The target is an HTH cro/C1-type domain-containing protein from Bacteroidales, and the sequence used here may be a single domain of it. Its binding site combines a short, exposed strand with a neighboring helical surface rich in leucine and phenylalanine.

Target sequence: MKPLGQLIKEELAAQERSVSWFARKLNIDRSNVYRLFQKNSIDTLLLARICRVLGKNFFEILSGEFDRVHNSRQ

The binder is a nanobody (VHH) of 124 residues, numbered sequentially along the chain.

Starting sequence: EVQLVESGGGLVRAGGSLRLSCAASLRYTSDIRYISGWFRQDPGKEREFVAAIRWDDGSTSYPDSVKGRFTISKDNARNAVYLQMNNLKPEDTAVYYCAVLELDLLRRYVSLYWGQGTQVTVSS

Folding the sequences together gives this model.
Amino acid sequence: MKPLGQLIKEELAAQERSVSWFARKLNIDRSNVYRLFQKNSIDTLLLARICRVLGKNFFEILSGEFDRVHNSRQ
Amino acid sequence: EVQLVESGGGLVRAGGSLRLSCAASLRYTSDIRYISGWFRQDPGKEREFVAAIRWDDGSTSYPDSVKGRFTISKDNARNAVYLQMNNLKPEDTAVYYCAVLELDLLRRYVSLYWGQGTQVTVSS
């Protein structure tokens, strides 16, 4: 089963956003973004910020609909 | 660690109904909150969100693809979450997974737990 951070990484890729862009939007280092992708437990405040940056609630990120980016908002 | 066990899957004809169950080993303390959800996945495809319910207030969320047909509910006494699936269609065929988000307010972490999955097959 994929860790929570890996699902976030996949959503970022589905939105065609770079790690550099994501790090900038979250105001954290790129290295910390790469570490984030490996975690299954994530700080609640950080997760809330991630959801705002990506424009999705947490369960939408988990859905895996992201091979079709255009339908992810439904 | 939260352990999840799904059941209730099976074979049903189009237009039929099934009810999935997910037993969860939840801990009830004032510092922990839970959100349960259901996801489904066809072979070779990404996992799709189906339904979610917050344990603290019972609020629910559904994508348009299942609204009006699927209902998520919970039973606090049994630590169980249910997915009532009505008017089933062949495109609802998938493995259905129960998931739980554990919000540890004291330690300030969110953790994700998955069940093993249960197969739902809808034939025409």

At the start, binder residues 108 to 112 in CDR3 run alongside target residues Asn40 to Thr44. Every structure described here, like every gain, loss or neutral effect, is a computational estimate and not a measurement. Each design is built from and compared with the best one so far, called the reference.

## Design 1: Ala52Ile, Val110Arg, Ser111Tyr

Binder Val110 makes a backbone hydrogen bond with target Ile42 and rests against target Thr44 and Leu47. Binder Ser111 hydrogen-bonds to target Ser41, while Ala52 in CDR2 has no stable contact.

Computed binding goes down, and the model cannot place the binder reliably. The larger arginine and tyrosine may crowd the target strand, though the three effects cannot be separated.

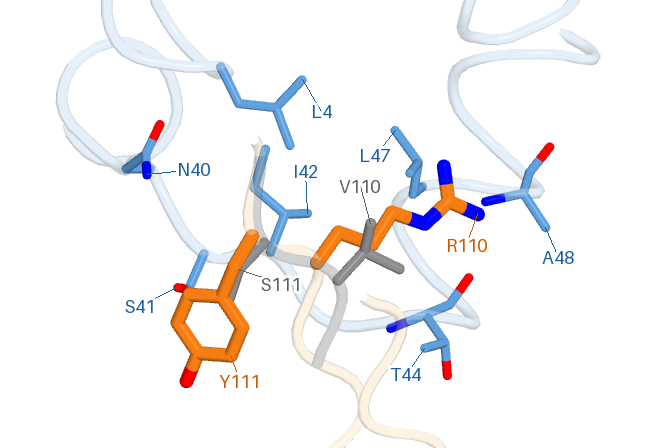
Val110Arg and Ser111Tyr near target Ser41, Ile42, Thr44 and Leu47, with old side chains gray, new ones orange and target residues blue. Only one of the repeated predictions is pictured each time, with dashes for its possible hydrogen bonds; the text counts only contacts that most of the models share.

## Design 2: Asp31Asn, Tyr109Leu

Binder Tyr109 lies across target Ser41, Ile42 and Asp43, whereas Asp31 in CDR1 has no regular partner.

Predicted affinity is about the same, so the starting design remains the reference. The binder shifts, and its leucine contacts only target Ser41. An aromatic ring appears dispensable here.

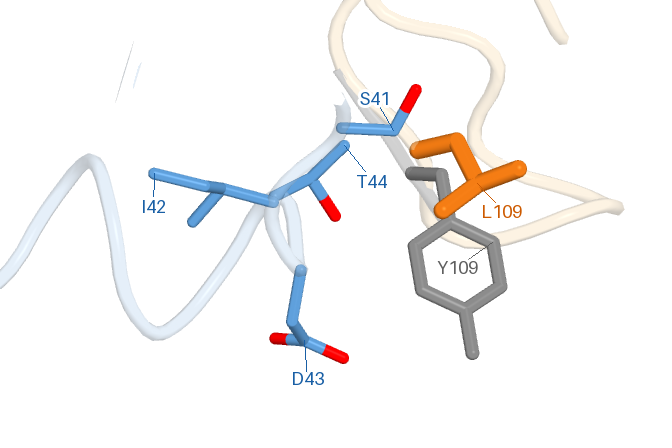
Tyr109Leu beside target Ser41, Ile42, Asp43 and Thr44.

## Design 3: Ala52Ile, Ser111Arg, Leu112Ser

Binder Leu112 sits against target Leu4 and hydrogen-bonds through its backbone to target Asn40. Binder Ser111 bonds to target Ser41, and binder Ala52 has no lasting contact.

The design is predicted to bind worse, with no dependable bound structure. Shrinking a hydrophobic side chain while enlarging its neighbor plausibly spoils the fit, but Ala52Ile, shared with design 1, could also contribute.

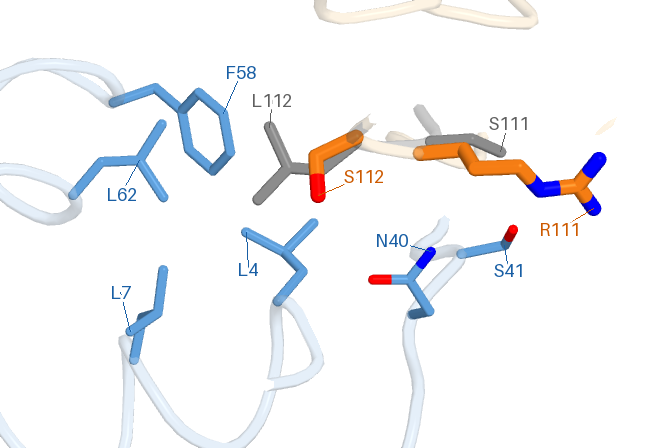
Leu112Ser and Ser111Arg near target Leu4, Leu7, Asn40 and Ser41.

## Design 4: Ile35Thr, Tyr109Leu, Tyr113Phe

Ile35 in CDR1 contacts target Phe59, and binder Tyr109 covers target Ser41 to Asp43. Tyr113 in CDR3 does not consistently reach the target.

The result is a predicted gain, and this design becomes the reference. In a shifted pose, binder Leu109 only grazes target Ile42, Asp43 and Thr44, while binder Thr35 and Phe113 make no stable contacts. These sparse interactions do not explain the gain.

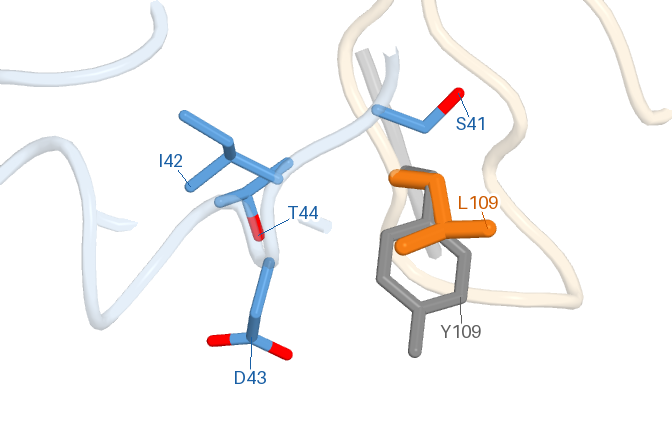
Tyr109Leu alongside target residues Ser41 to Thr44.

## Design 5: Thr35Arg, Arg108His

Binder Arg108 now forms a salt bridge with target Asp43 and a backbone hydrogen bond with target Thr44. Binder Thr35 has no regular partner.

Predicted affinity is far lower, and the binder's placement is uncertain. Histidine, shorter and mostly neutral, would be unlikely to keep the salt bridge, but the bulky arginine in CDR1 could equally be responsible.

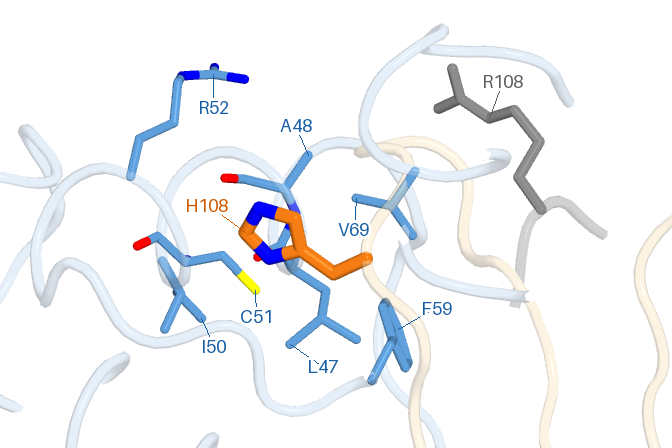
Arg108His with target Leu47, Ala48, Cys51 and Arg52.

## Design 6: Glu102Gln, Phe113Tyr

These CDR3 substitutions remove a negative charge and restore the original tyrosine. Neither outgoing residue has a persistent target contact.

The pair is computed to be favorable and is carried forward. Neither new residue engages the target steadily, but the binder repositions. Its Arg54 now lies against target Ile61 and Glu65, while its Arg47 approaches the similarly charged target Lys2. The benefit is probably indirect, perhaps through loop shape or overall charge.

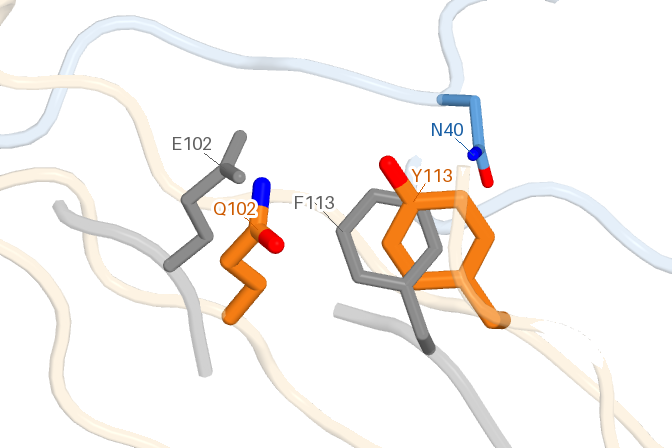
Phe113Tyr and Glu102Gln with target Asn40.

## Design 7: Arg54Tyr, Leu101Val, Arg108Glu

Arg54 in CDR2 contacts target Ile61 and forms a salt bridge with target Glu65. Leu101 in CDR3 touches target Phe59 and Leu62, and binder Arg108 pairs its backbone with target Thr44.

This combination gives a predicted loss. Binder Tyr54 rests on target Glu65 and hydrogen-bonds to the backbone of target Gly64, but the salt bridge is gone. Binder Val101 keeps only target Leu62, and binder Leu112 also loses target Phe59. Binder Glu108 retains the backbone bond while bringing negative charge close to target Asp43. Poorer charge matching and thinner hydrophobic packing are both plausible causes.

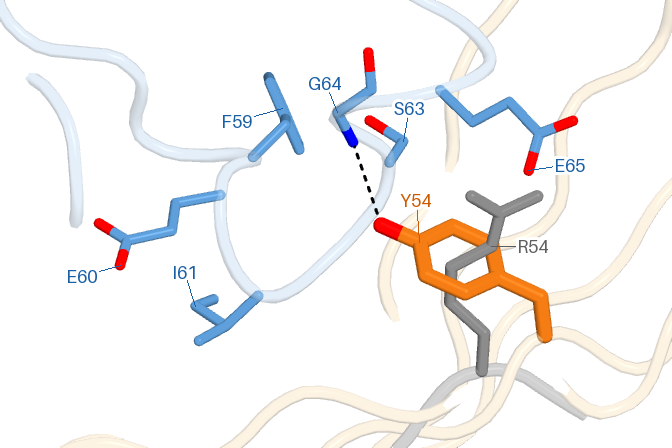
Arg54Tyr near target Ile61, Gly64 and Glu65.

## Design 8: Leu112Gln, Tyr113Leu

Binder Leu112 nestles among target Leu4, Leu7 and Phe59, with its backbone bonded to target Asn40. Binder Tyr113 has no stable contact.

Computed binding goes down sharply, and no reliable pose emerges. A likely cost is placing glutamine's polar amide in nonpolar surroundings, although that substitution is not tested alone.

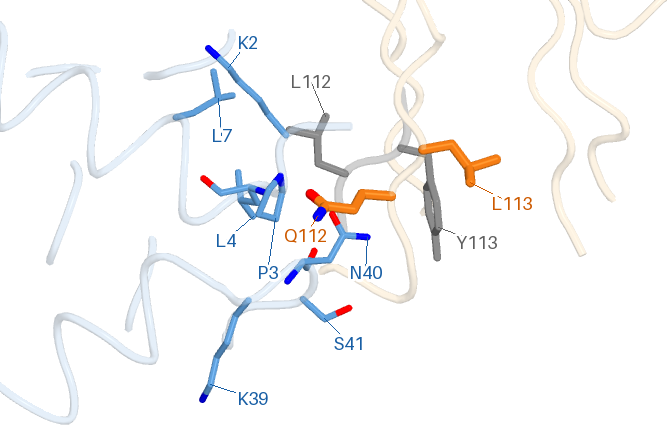
Leu112Gln and Tyr113Leu near target Leu4, Leu7 and Asn40.

## Design 9: Leu101Met, Leu112Ile

Both substitutions preserve hydrophobic character. Binder Leu101 contacts target Phe59 and Leu62, while binder Leu112 meets target Leu4, Leu7, Phe59 and Asn40.

The design is predicted to bind much worse and cannot be placed with confidence. Shape may matter as much as hydrophobicity, since isoleucine branches closer to the backbone than leucine, and methionine is longer and more flexible.

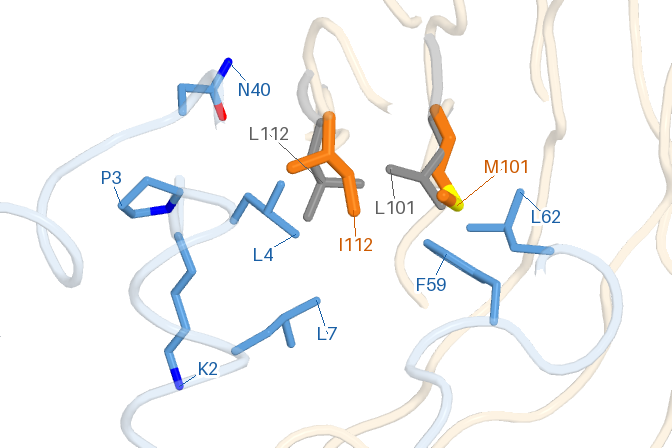
Leu112Ile and Leu101Met with target Leu4, Leu7, Phe59 and Leu62.

## Design 10: Tyr34Ile, Arg108Ser

In the current reference, binder Arg108 holds only its backbone bond with target Thr44. Tyr34 in CDR1 lacks a regular partner.

Predicted affinity is higher, making this the new reference. Binder Ser108 keeps that bond and adds another backbone hydrogen bond to target Thr44, while binder Ile34 makes no lasting contact.

The pose also moves. Binder Thr35 reaches target Phe66, and framework Phe39 trades target Phe59 for Glu65 and Phe66. Binder Arg54 leaves target Ile61, and binder Arg47 moves away from target Lys2. The added bond, new packing and reduced repulsion may all contribute.

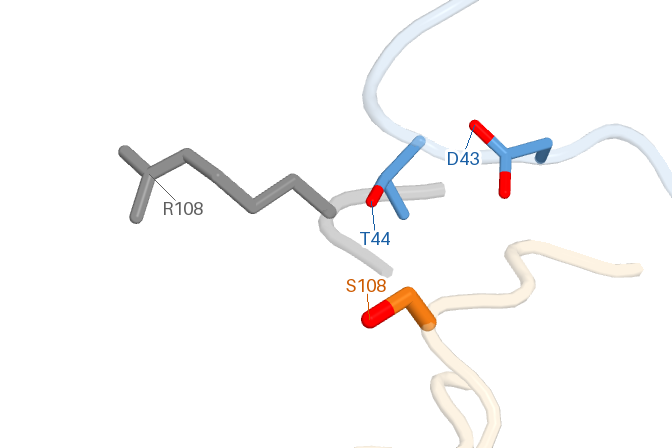
Arg108Ser beside target Asp43 and Thr44.

## Design 11: Thr35Ser, Val110Gly, Leu112Lys

Binder Thr35 and Leu112 both now touch target Phe66, and binder Val110 rests on target Thr44. The backbones of binder Val110 and Leu112 pair with target Ile42 and Asn40, respectively.

A large predicted loss follows, leaving the bound arrangement unresolved. Glycine may loosen the paired strand, and lysine would put a charge where leucine meets an aromatic ring.

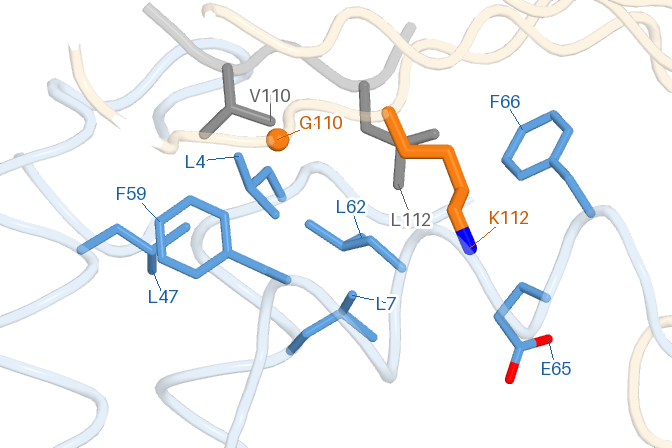
Val110Gly and Leu112Lys with target Leu4, Leu47, Phe59 and Phe66.

## Design 12: Ser61Thr, Ser108Thr, Ser111Met

All three binder serines take part in hydrogen bonds: Ser61 in CDR2 with target Asp67, Ser108 with target Thr44, and Ser111 with target Ser41.

The set is computed to be strongly unfavorable and yields no trustworthy pose. Methionine cannot replace serine's hydroxyl, which may explain part of the loss, but the extra methyl on either threonine could also interfere.

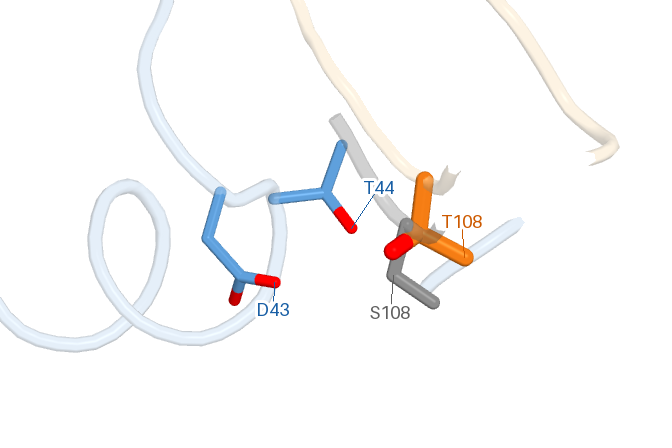
Ser108Thr next to target Asp43 and Thr44.

## Design 13: Thr35Val, Leu103Ile

Binder Thr35 lies against target Phe66, and Leu103 in CDR3 just brushes target Thr44.

Computed binding goes down. Binder Val35 still meets target Phe66, but binder Ile103 has no stable contact, and binder Val110 moves from target Thr44 to Leu47 and Phe59. A less suitable CDR3 arrangement is possible, though the contacts offer no clear explanation.

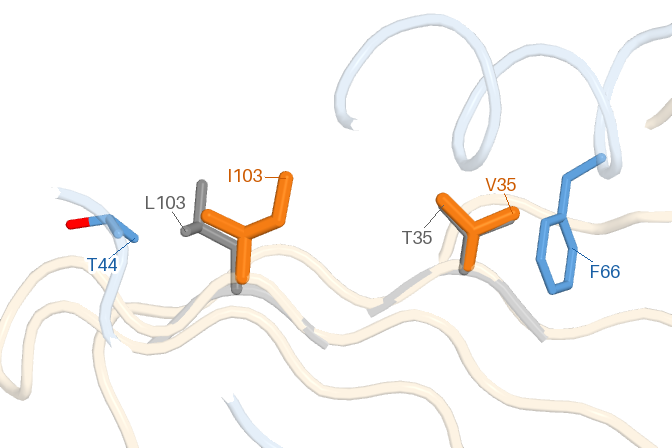
Thr35Val and Leu103Ile with target Thr44 and Phe66.

## Design 14: Val100Phe, Ser108Arg

Val100 in CDR3 makes glancing contact with target Phe66. Binder Ser108, which reverts here to arginine, hydrogen-bonds with target Thr44.

This design is predicted to bind better and becomes the reference. Binder Arg108 keeps the backbone pairing, forms a salt bridge with target Asp43 and lies against target Leu45. Binder Phe100 still only skims target Phe66. Arginine's charged tip and long aliphatic stem seem well suited to this pose, although phenylalanine may help indirectly.

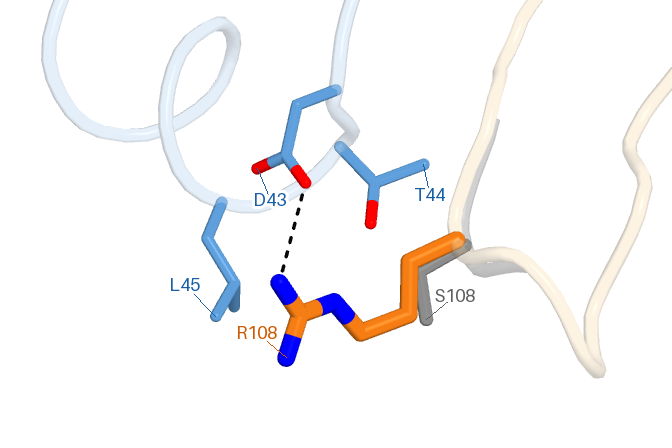
Ser108Arg beside target Asp43, Thr44 and Leu45.

## Design 15: Leu101Tyr, Leu109Pro

Binder Leu101 fits against target Leu62, Ser63 and Phe66, while binder Leu109 lightly touches target Ile42 to Thr44.

Predicted affinity is much lower, with no well-defined complex. Proline restricts the backbone and could distort the pairing on either side of it, while tyrosine may be too large for the helical patch.

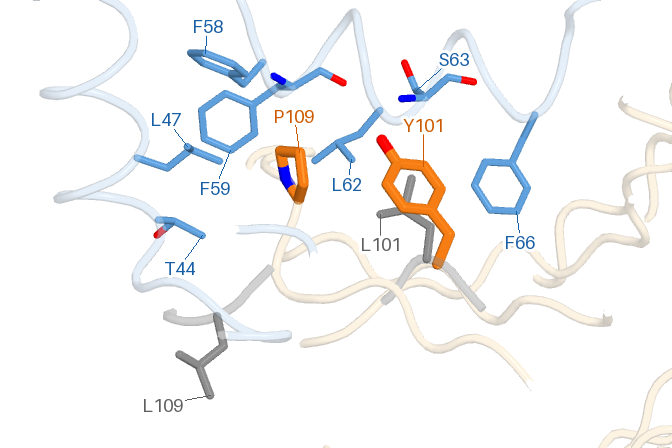
Leu101Tyr and Leu109Pro with target Thr44, Leu62, Ser63 and Phe66.

## Design 16: Thr35Gly, Phe100Val, Leu109Lys

Binder Thr35 contacts target Phe66, which binder Phe100 only grazes. Binder Leu109 sits loosely along the target strand.

The predicted loss is large. Binder Lys109 lies against target Ile42, but binder Gly35 and Val100 have no lasting contacts. As the pose shifts, framework Phe39 loses target Glu65 and Phe66, and framework Arg47 loses target Met1. Binder Ala52 gains target Phe59, and binder Leu112 adds a hydrogen bond to target Asn40. These additions apparently cannot offset the reduced packing around target Phe66.

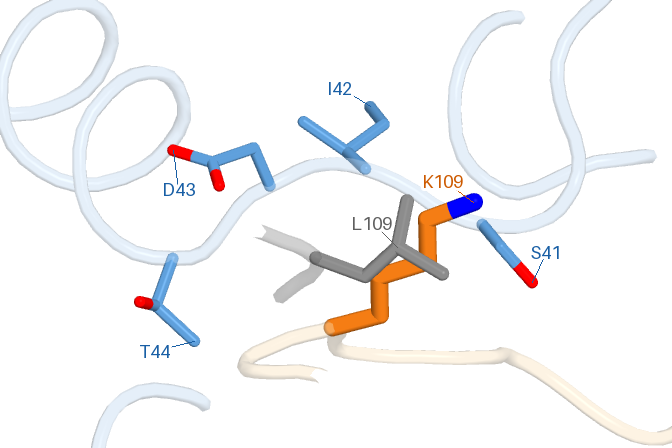
Leu109Lys along target Ser41, Ile42, Asp43 and Thr44.

## Design 17: Leu103Tyr, Tyr113His

Binder Leu103 has marginal contact with target Thr44. Binder Tyr113 now rests on target Asn40 and hydrogen-bonds to target Ser41.

Computed binding is essentially unchanged, and the reference stands. Binder Tyr103 reaches target Phe59, while binder His113 only brushes target Asn40 and Ser41. The new packing may balance the lost hydrogen bond.

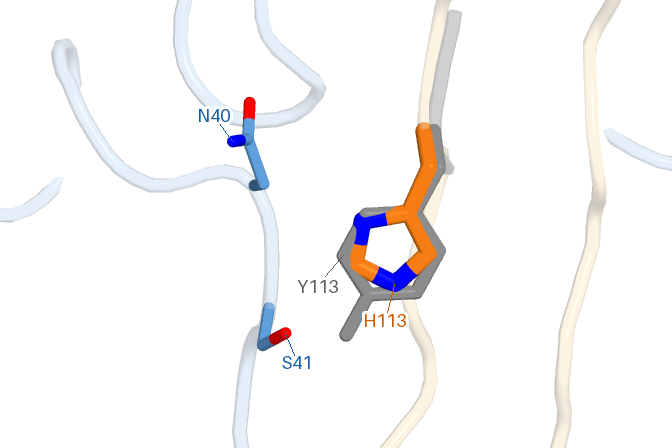
Tyr113His beside target Asn40 and Ser41.

## The resulting binder

Design 14 is the best overall. It is predicted to bind far better than the start, with a confidently modelled interface. It carries Tyr34Ile, Ile35Thr, Val100Phe, Glu102Gln and Tyr109Leu, while binder Arg108 and Tyr113 are back as they began.

Final sequence: EVQLVESGGGLVRAGGSLRLSCAASLRYTSDIRITSGWFRQDPGKEREFVAAIRWDDGSTSYPDSVKGRFTISKDNARNAVYLQMNNLKPEDTAVYYCAFLQLDLLRRLVSLYWGQGTQVTVSS

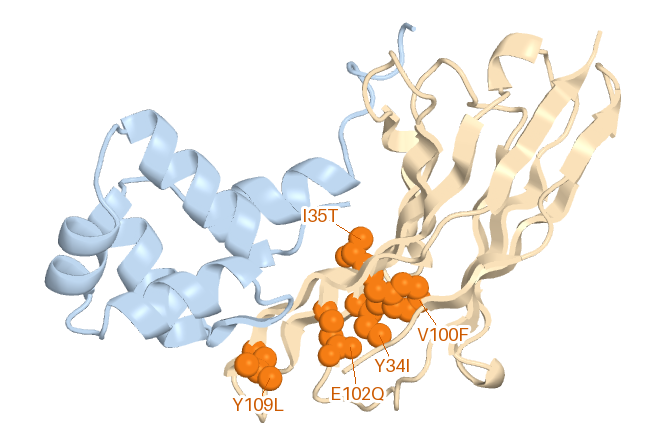
The final complex, with the target pale blue, the binder pale orange and side chains that differ from the start as orange spheres.

## What this target wants

The predictions favor a CDR3 whose backbone at positions 108, 110 and 112 pairs with target Thr44, Ile42 and Asn40. Along this stretch they favor compact, hydrophobic valine at 110, small, hydrogen-bonding serine at 111 and leucine at 112. Binder position 108 accepts serine, but the best design uses arginine to complement target Asp43. Binder position 109 accepts leucine or tyrosine, and tyrosine at 113 adds a hydrogen bond to target Ser41.

The other main contact area surrounds target Phe66, which meets binder Thr35, Phe39, Phe49, Ala52, Ala99, Leu101 and Leu112. Here the predictions favor largely nonpolar packing, with threonine at 35 and leucine at 101. The framework contributes further through a salt bridge from Arg47 to target Glu65, and through Tyr97 and Trp114 resting on target Met1.

Because every design combines substitutions, preferences at single positions remain inferences. The predictions argue against negative charge near target Asp43, proline or glycine in the paired CDR3 stretch, and bulky residues at binder positions 110 and 111. They also disfavor replacing binder Leu101 or Leu112, even with another hydrophobic residue.